Side-chain edits in a nanobody directed at a Ruminococcus nucleotidyltransferase domain protein

The target was a nucleotidyltransferase domain protein from Ruminococcus, represented by this sequence: MVTLEEMLNDETIQDIIKYAKQYDLDKVVLFGSRAKGIARKFSDYDLLIYGDEPSMLDYYLFLTDEYLSPYSFDVVIDGHYSKELKEEVDNTGVVIYEKVR

The starting binder was a nanobody, numbered here sequentially and not by an antibody scheme: QVQLQESGGGLVQPGGSLRLSCAASGSIFRRSAFGWYRQAPGKQREQVATILTEKYIEYADSVKGRFTISRDNAKNTVYLQMNSLKPEDTAVYYCNAKWRTSSGKTEESWGQGTQVTVSS

The two are predicted to dock like this:
Amino acid sequence: MVTLEEMLNDETIQDIIKYAKQYDLDKVVLFGSRAKGIARKFSDYDLLIYGDEPSMLDYYLFLTDEYLSPYSFDVVIDGHYSKELKEEVDNTGVVIYEKVR
Amino acid sequence: QVQLQESGGGLVQPGGSLRLSCAASGSIFRRSAFGWYRQAPGKQREQVATILTEKYIEYADSVKGRFTISRDNAKNTVYLQMNSLKPEDTAVYYCNAKWRTSSGKTEESWGQGTQVTVSS
């Protein structure tokens, strides 16, 4: 079983959080196999991101096009997901970053 | 900075179609969020459609199923395909772009607008 503390030791998750701060996102939720603790070694990082539209777009493009990683990222933008995905995120998602207001 | 120029407006019969184009200038087209807005006389400007990537698109309820927004990164152009036009679609249509500057501020640009008239 993977705890939040163990997730935060993951260097890729540390980078996800670092860049979420840099791009001034409001929140990042990890979901999918890594949030459920059933990920394989090279499973995707599934992320739901929150923020203003230009910031979310820049972060999305950075992670998908520019960030150097052996892993693939599935970055979902707030307001653009199915009810089924929203239910999965609500049930098993793990908030890994949230801006202090 | 992004400068925007709309085209493709005109007069059309109810049930007809038009395709609006928004030509963008500037180096940050790919990193810009785009939208189409419209304003009828005496009414507030309203959102019609927005696009972040081809994967992330949003429509106003009044146009869903009839209008399609798209972007062509090679041509630096955003489109609005308008089908099944109704008299209530009559308005000036504006293209909008928003982007994040290197200092982290959001900037915004508007086109001058193109008139769409749907006459009975």

Every structure and outcome below reflects a computed view of the interface, and none was measured in a laboratory.

The Ile57Leu mutant was built from the starting design, the initial reference, and was predicted to bind neither more strongly nor more weakly. In the binder's CDR2, Ile57 had only grazed target His80, whereas Leu57 formed a backbone hydrogen bond to it. This exchange of similar aliphatic side chains brought no evident benefit despite the bond, and it was not kept.

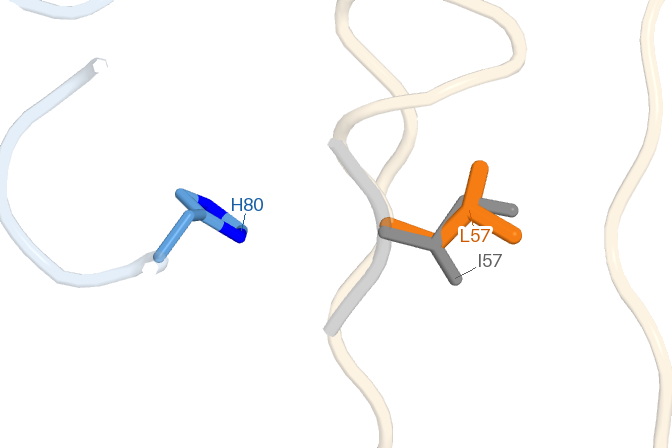
Ile57Leu beside target His80, with the old side chain in gray, the new one in orange and the target in blue. Here and below, any dashes link polar atoms that lie close in one sampled model; a bond that most other predictions lack is treated as absent in the text.

With Tyr56Lys, the binder was expected to hold the target less avidly. Tyr56, in CDR2, had rested against target Tyr60, Val76, Ile77 and His80 and hydrogen-bonded to the backbone of Val75. The lysine mutant could not be placed reliably. A flexible, charged side chain was presumably a poor substitute for a ring on this largely nonpolar patch, and the reference retained tyrosine.

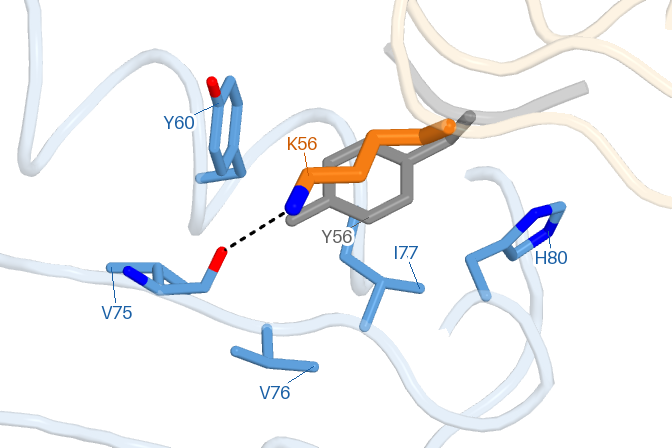
Tyr56Lys with target Tyr60, Val75, Val76, Ile77 and His80.

Lys55Glu left predicted binding essentially unchanged. The CDR2 lysine had brushed target Asp74, and the glutamate brushed target Tyr60 instead. Elsewhere, binder Arg100 moved its hydrogen bond from the backbone of target Gln22 to that of Tyr23 and came against Asp58. Tolerance of a charge reversal suggested that position 55 was peripheral, and the edit was not adopted.

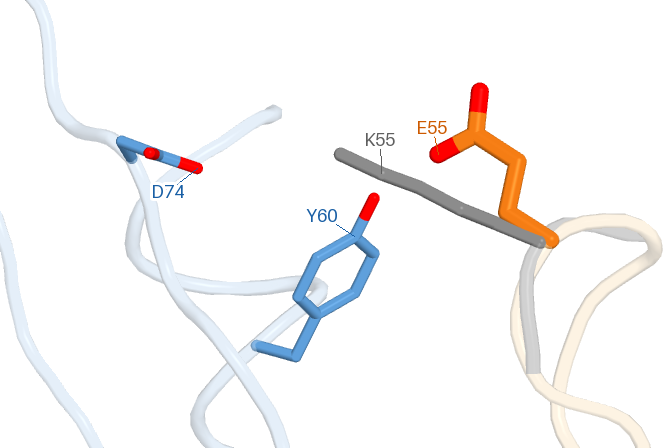
Lys55Glu with target Tyr60 and Asp74.

Arg31Ile probably impaired binding severely, according to the prediction. Arg31, in CDR1, had formed a salt bridge with Asp58 on a target helix. Isoleucine had neither the charge nor the reach to replace it, and no dependable binding arrangement emerged. The ion pair thus appeared to be an anchor, and arginine stayed.

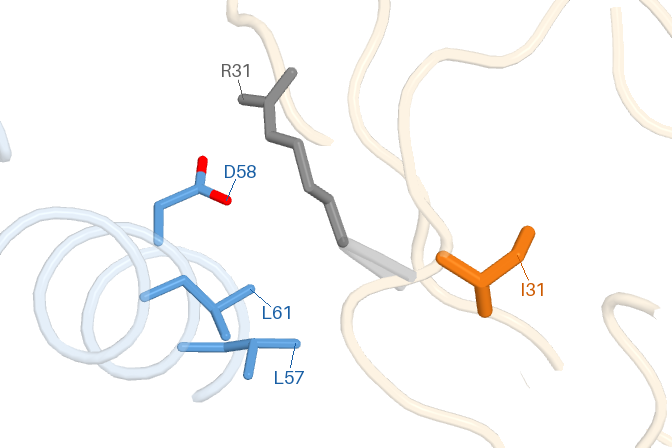
Arg31Ile, laid onto the earlier design's pose, with target Leu57, Asp58 and Leu61.

The Arg31Ala/Thr53Leu mutant, built from the same reference, was predicted to be much the weaker binder. It replaced both the arginine paired with target Asp58 and the CDR2 threonine lying against target Tyr60, and its position on the target was uncertain. Loss of the salt bridge may have sufficed, given the preceding mutant, but the effects of the two edits could not be separated. Neither was kept.

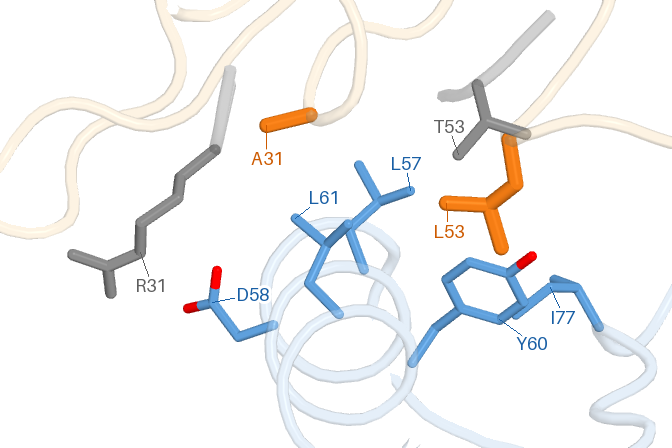
Arg31Ala/Thr53Leu with target Leu57, Asp58, Tyr60, Leu61 and Ile77.

With Thr53Ile, the binder was expected to engage the target much as before. Isoleucine met target Tyr60 as threonine had, while binder Arg100 gained a hydrogen bond to the backbone of target Tyr23 and contact with Asp58. The threonine hydroxyl seemed dispensable when another beta-branched side chain took its place. The reference did not change.

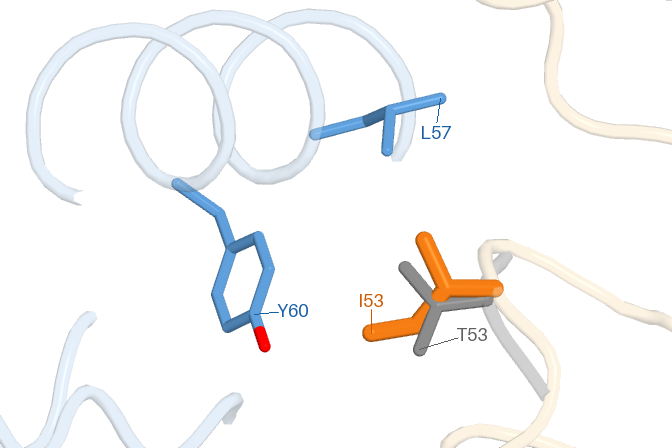
Thr53Ile with target Leu57 and Tyr60.

Glu58Thr strengthened predicted binding to the target. Glu58, in the binder's CDR2, had held its negative charge close to that of target Glu53. Threonine removed this pairing and formed a hydrogen bond to target His80. Relief of repulsion and the new bond could both have contributed, since a small, neutral hydroxyl side chain offered a polar contact without adding charge to an acidic neighbourhood. This mutant became the reference.

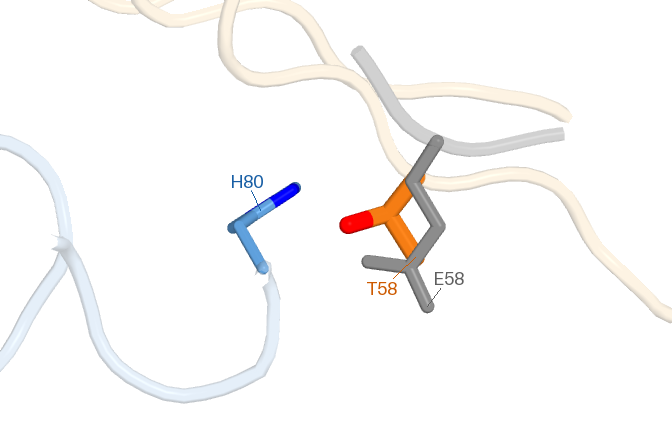
Glu58Thr with target His80.

Leu52Phe was predicted to impair binding greatly. Leu52, in CDR2, had fitted against target Glu53 and Ile77, but with phenylalanine the complex could not be modelled with confidence. Both residues were hydrophobic, so the likelier difficulty was a larger, rigid ring in a space suited to leucine. The edit was discarded.

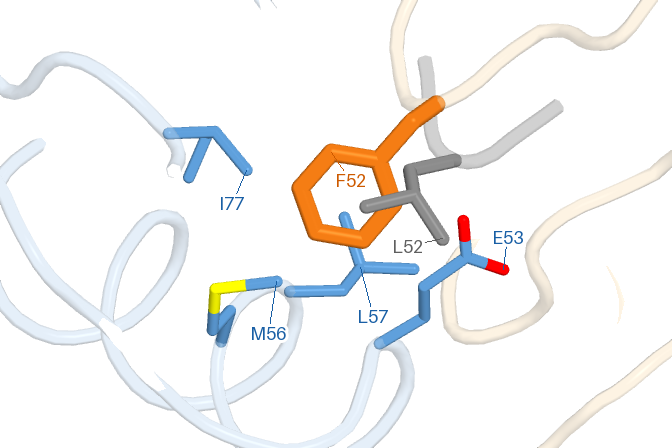
Leu52Phe with target Glu53, Met56, Leu57 and Ile77.

The Arg100Glu mutant was made from the reference carrying Thr58 and was computed to be by far the weaker binder. In that reference, Arg100 of CDR3 lay along target Tyr23, Pro54, Ser55 and Asp58. The mutant had no well-defined placement. Glutamate shortened the side chain and would have brought negative charge near target Asp58, either of which might have been harmful. Arginine was retained.

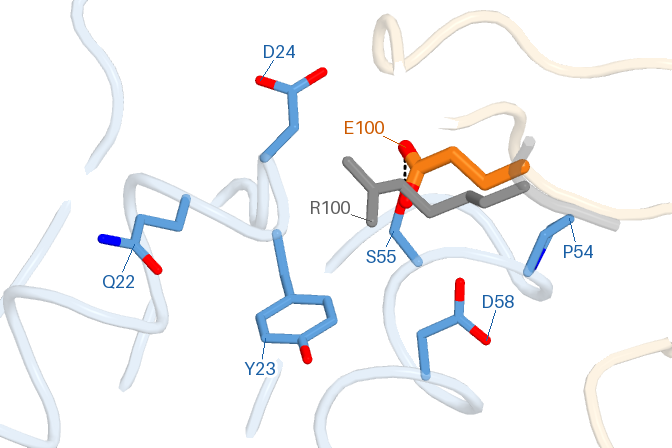
Arg100Glu with target Gln22, Tyr23, Asp24, Pro54, Ser55 and Asp58.

With Tyr56Phe, the binder was expected to hold the target more avidly. Removing the hydroxyl cost the hydrogen bond to the backbone of target Val75, but the ring remained against Tyr60, Ile77 and His80 and added contact with Val76, which the reference lacked at this stage. Binder Lys98 and Thr106 also came against target Pro54. The ring's fit apparently mattered more than its polar tip, and Phe56 joined Thr58 in the reference.

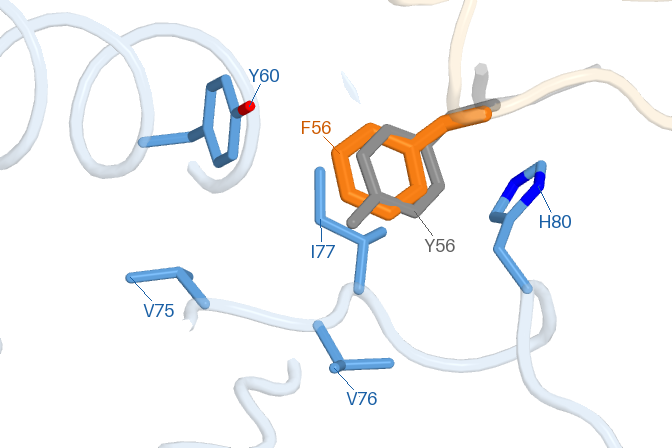
Tyr56Phe with target Tyr60, Val75, Val76, Ile77 and His80.

Arg100Gly sharply weakened modelled binding. In the updated reference, Arg100 hydrogen-bonded to the backbone of target Gln22 and leaned on Tyr23 and Ser55. Glycine made only glancing contact with target Pro54, and binder Lys98 lost its own contact with that proline. Because no negative charge had been introduced, the result implied that the arginine made a contribution of its own. The edit was not kept.

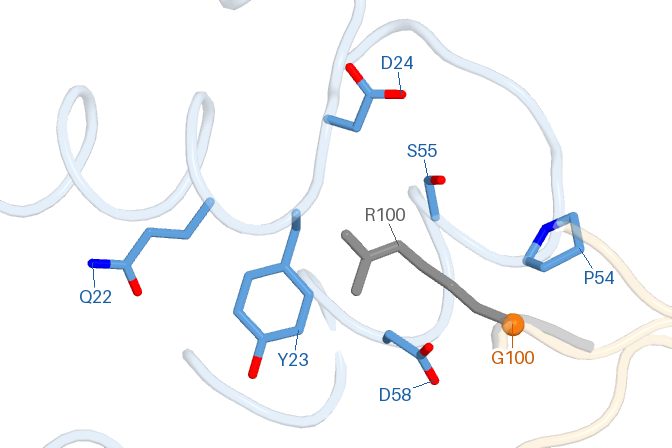
Arg100Gly with target Gln22, Tyr23, Asp24, Pro54, Ser55 and Asp58.

Phe56Leu probably impaired binding, as modelled. Leucine still met target Tyr60 and Ile77 but no longer lay against Val76 or His80. Binder Ala33 and Thr50 gained contact with target Glu53, including a hydrogen bond from Thr50, without making up the difference. Hydrophobicity alone seemed insufficient on a patch better covered by a broad aromatic ring, and Phe56 remained.

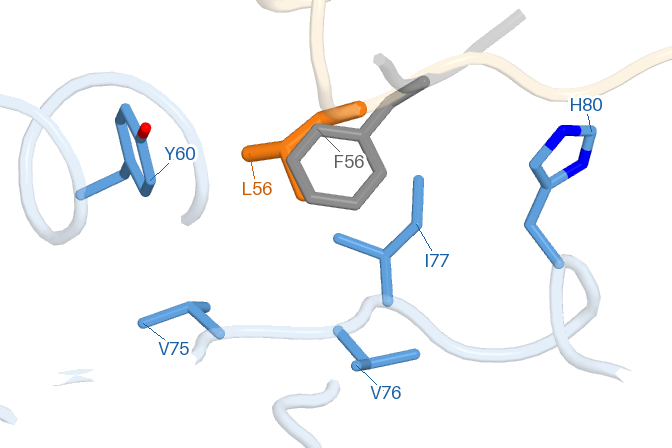
Phe56Leu with target Tyr60, Val75, Val76, Ile77 and His80.

The Arg100Tyr/Thr106Ala mutant was built from the reference and was predicted to be a far weaker binder. In CDR3, Arg100 had engaged target Gln22, Tyr23 and Ser55, while Thr106 had hydrogen-bonded to target Asp52 and touched Pro54. With both replaced, no trustworthy complex was obtained. The result was consistent with a need for arginine, although it did not reveal the cost of either edit alone, and both were dropped.

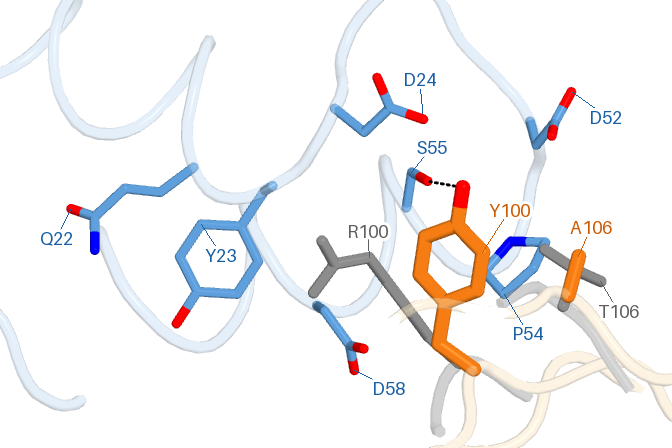
Arg100Tyr/Thr106Ala with target Gln22, Tyr23, Asp24, Asp52, Pro54, Ser55 and Asp58.

With Arg100Leu, the binder was expected to bind far less avidly. Leucine only skimmed target Tyr23, Pro54, Ser55 and Asp58, and its side chain could not donate the hydrogen bond to the backbone of Gln22. Nonpolar bulk apparently could not stand in for arginine's combination of length, positive charge and hydrogen bonding. The reference stood.

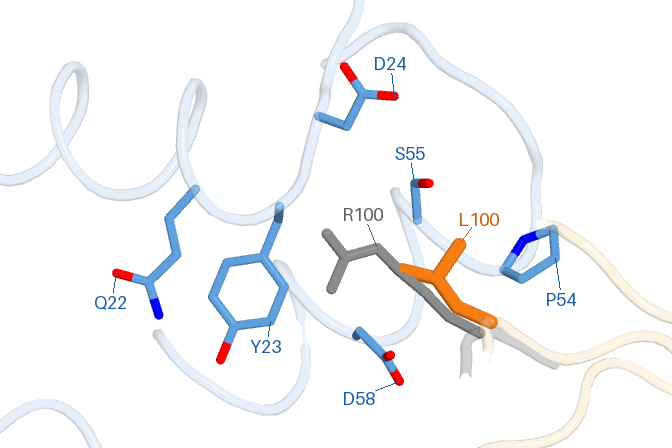
Arg100Leu with target Gln22, Tyr23, Asp24, Pro54, Ser55 and Asp58.

Ser32Leu strengthened computed binding to the target. This CDR1 position made only marginal contact with target Leu57 both before and after the edit, so the contacts did not explain the gain. A nonpolar neighbour may have suited that leucine better, but this remained conjecture. Leu32 was carried into the reference.

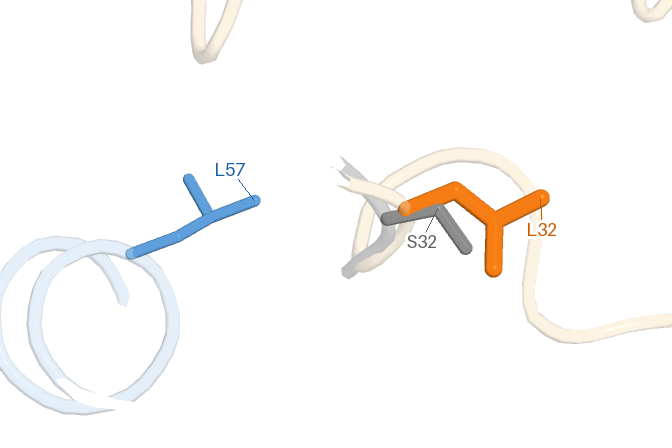
Ser32Leu with target Leu57.

Ala33Val/Phe34Val probably improved binding, in the prediction. In CDR1, Ala33 had contacted target Glu53, whereas the larger Val33 also reached Pro54 and Leu57 on the same helix. Binder Leu52 gained contact with target Leu57 as well. Position 34 had no persistent contact with the target as either residue. Fuller packing by Val33 was a plausible cause, but an indirect effect of Val34 could not be excluded, and the edits were kept together.

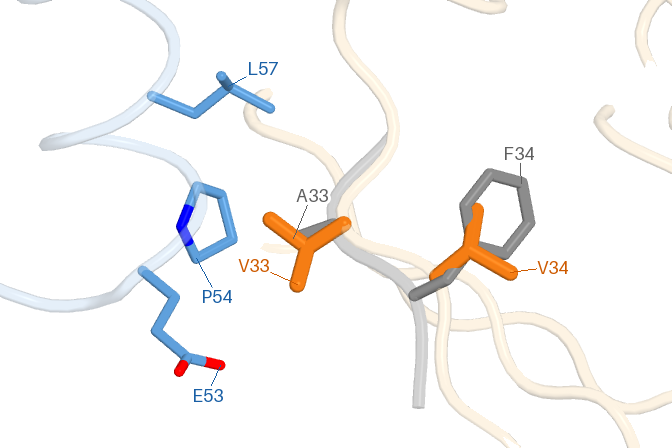
Ala33Val/Phe34Val with target Glu53, Pro54 and Leu57.

This mutant was the best design overall, differing from the start by Ser32Leu/Ala33Val/Phe34Val/Tyr56Phe/Glu58Thr. It was predicted to bind far better than the starting nanobody, and its interface was modelled with confidence.

Its sequence was: QVQLQESGGGLVQPGGSLRLSCAASGSIFRRLVVGWYRQAPGKQREQVATILTEKFITYADSVKGRFTISRDNAKNTVYLQMNSLKPEDTAVYYCNAKWRTSSGKTEESWGQGTQVTVSS

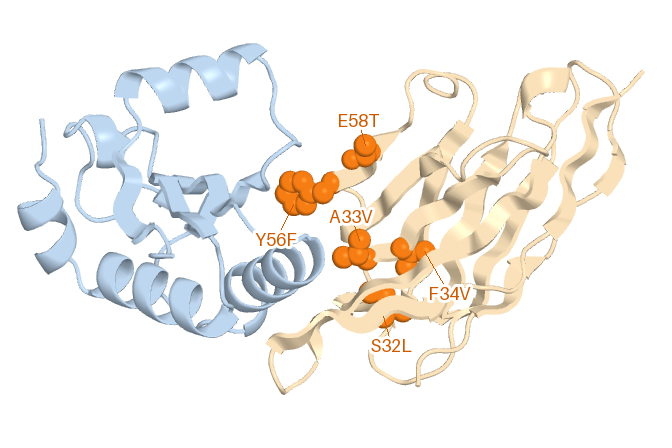
The final complex, with the target in pale blue, the binder in pale orange and the side chains that differ from the start as orange spheres.

Taken together, the predictions favoured a binder that met this acidic surface with arginines and covered its nonpolar patches with closely fitted side chains. Binder Arg31, paired with target Asp58, and binder Arg100, reaching target Gln22, Tyr23 and Ser55, were preferred to every replacement tried. Binder position 56 called for an aromatic ring against target Tyr60, Val76, Ile77 and His80, with phenylalanine ahead of tyrosine. Position 52 favoured leucine and position 58 a neutral threonine, while position 53 accepted threonine or isoleucine. In CDR1, leucine at 32 and the valine pair at 33 and 34 were favoured. The salt bridge from binder Arg30 to target Asp65 and the hydrogen bond from binder Thr106 to target Asp52 also belonged to the final interface, though neither was tested alone. The predictions argued against replacing the binder's Arg31 or Arg100, placing a bulky ring at 52, substituting lysine or leucine for the ring at 56, or leaving an acidic side chain at 58 beside target Glu53.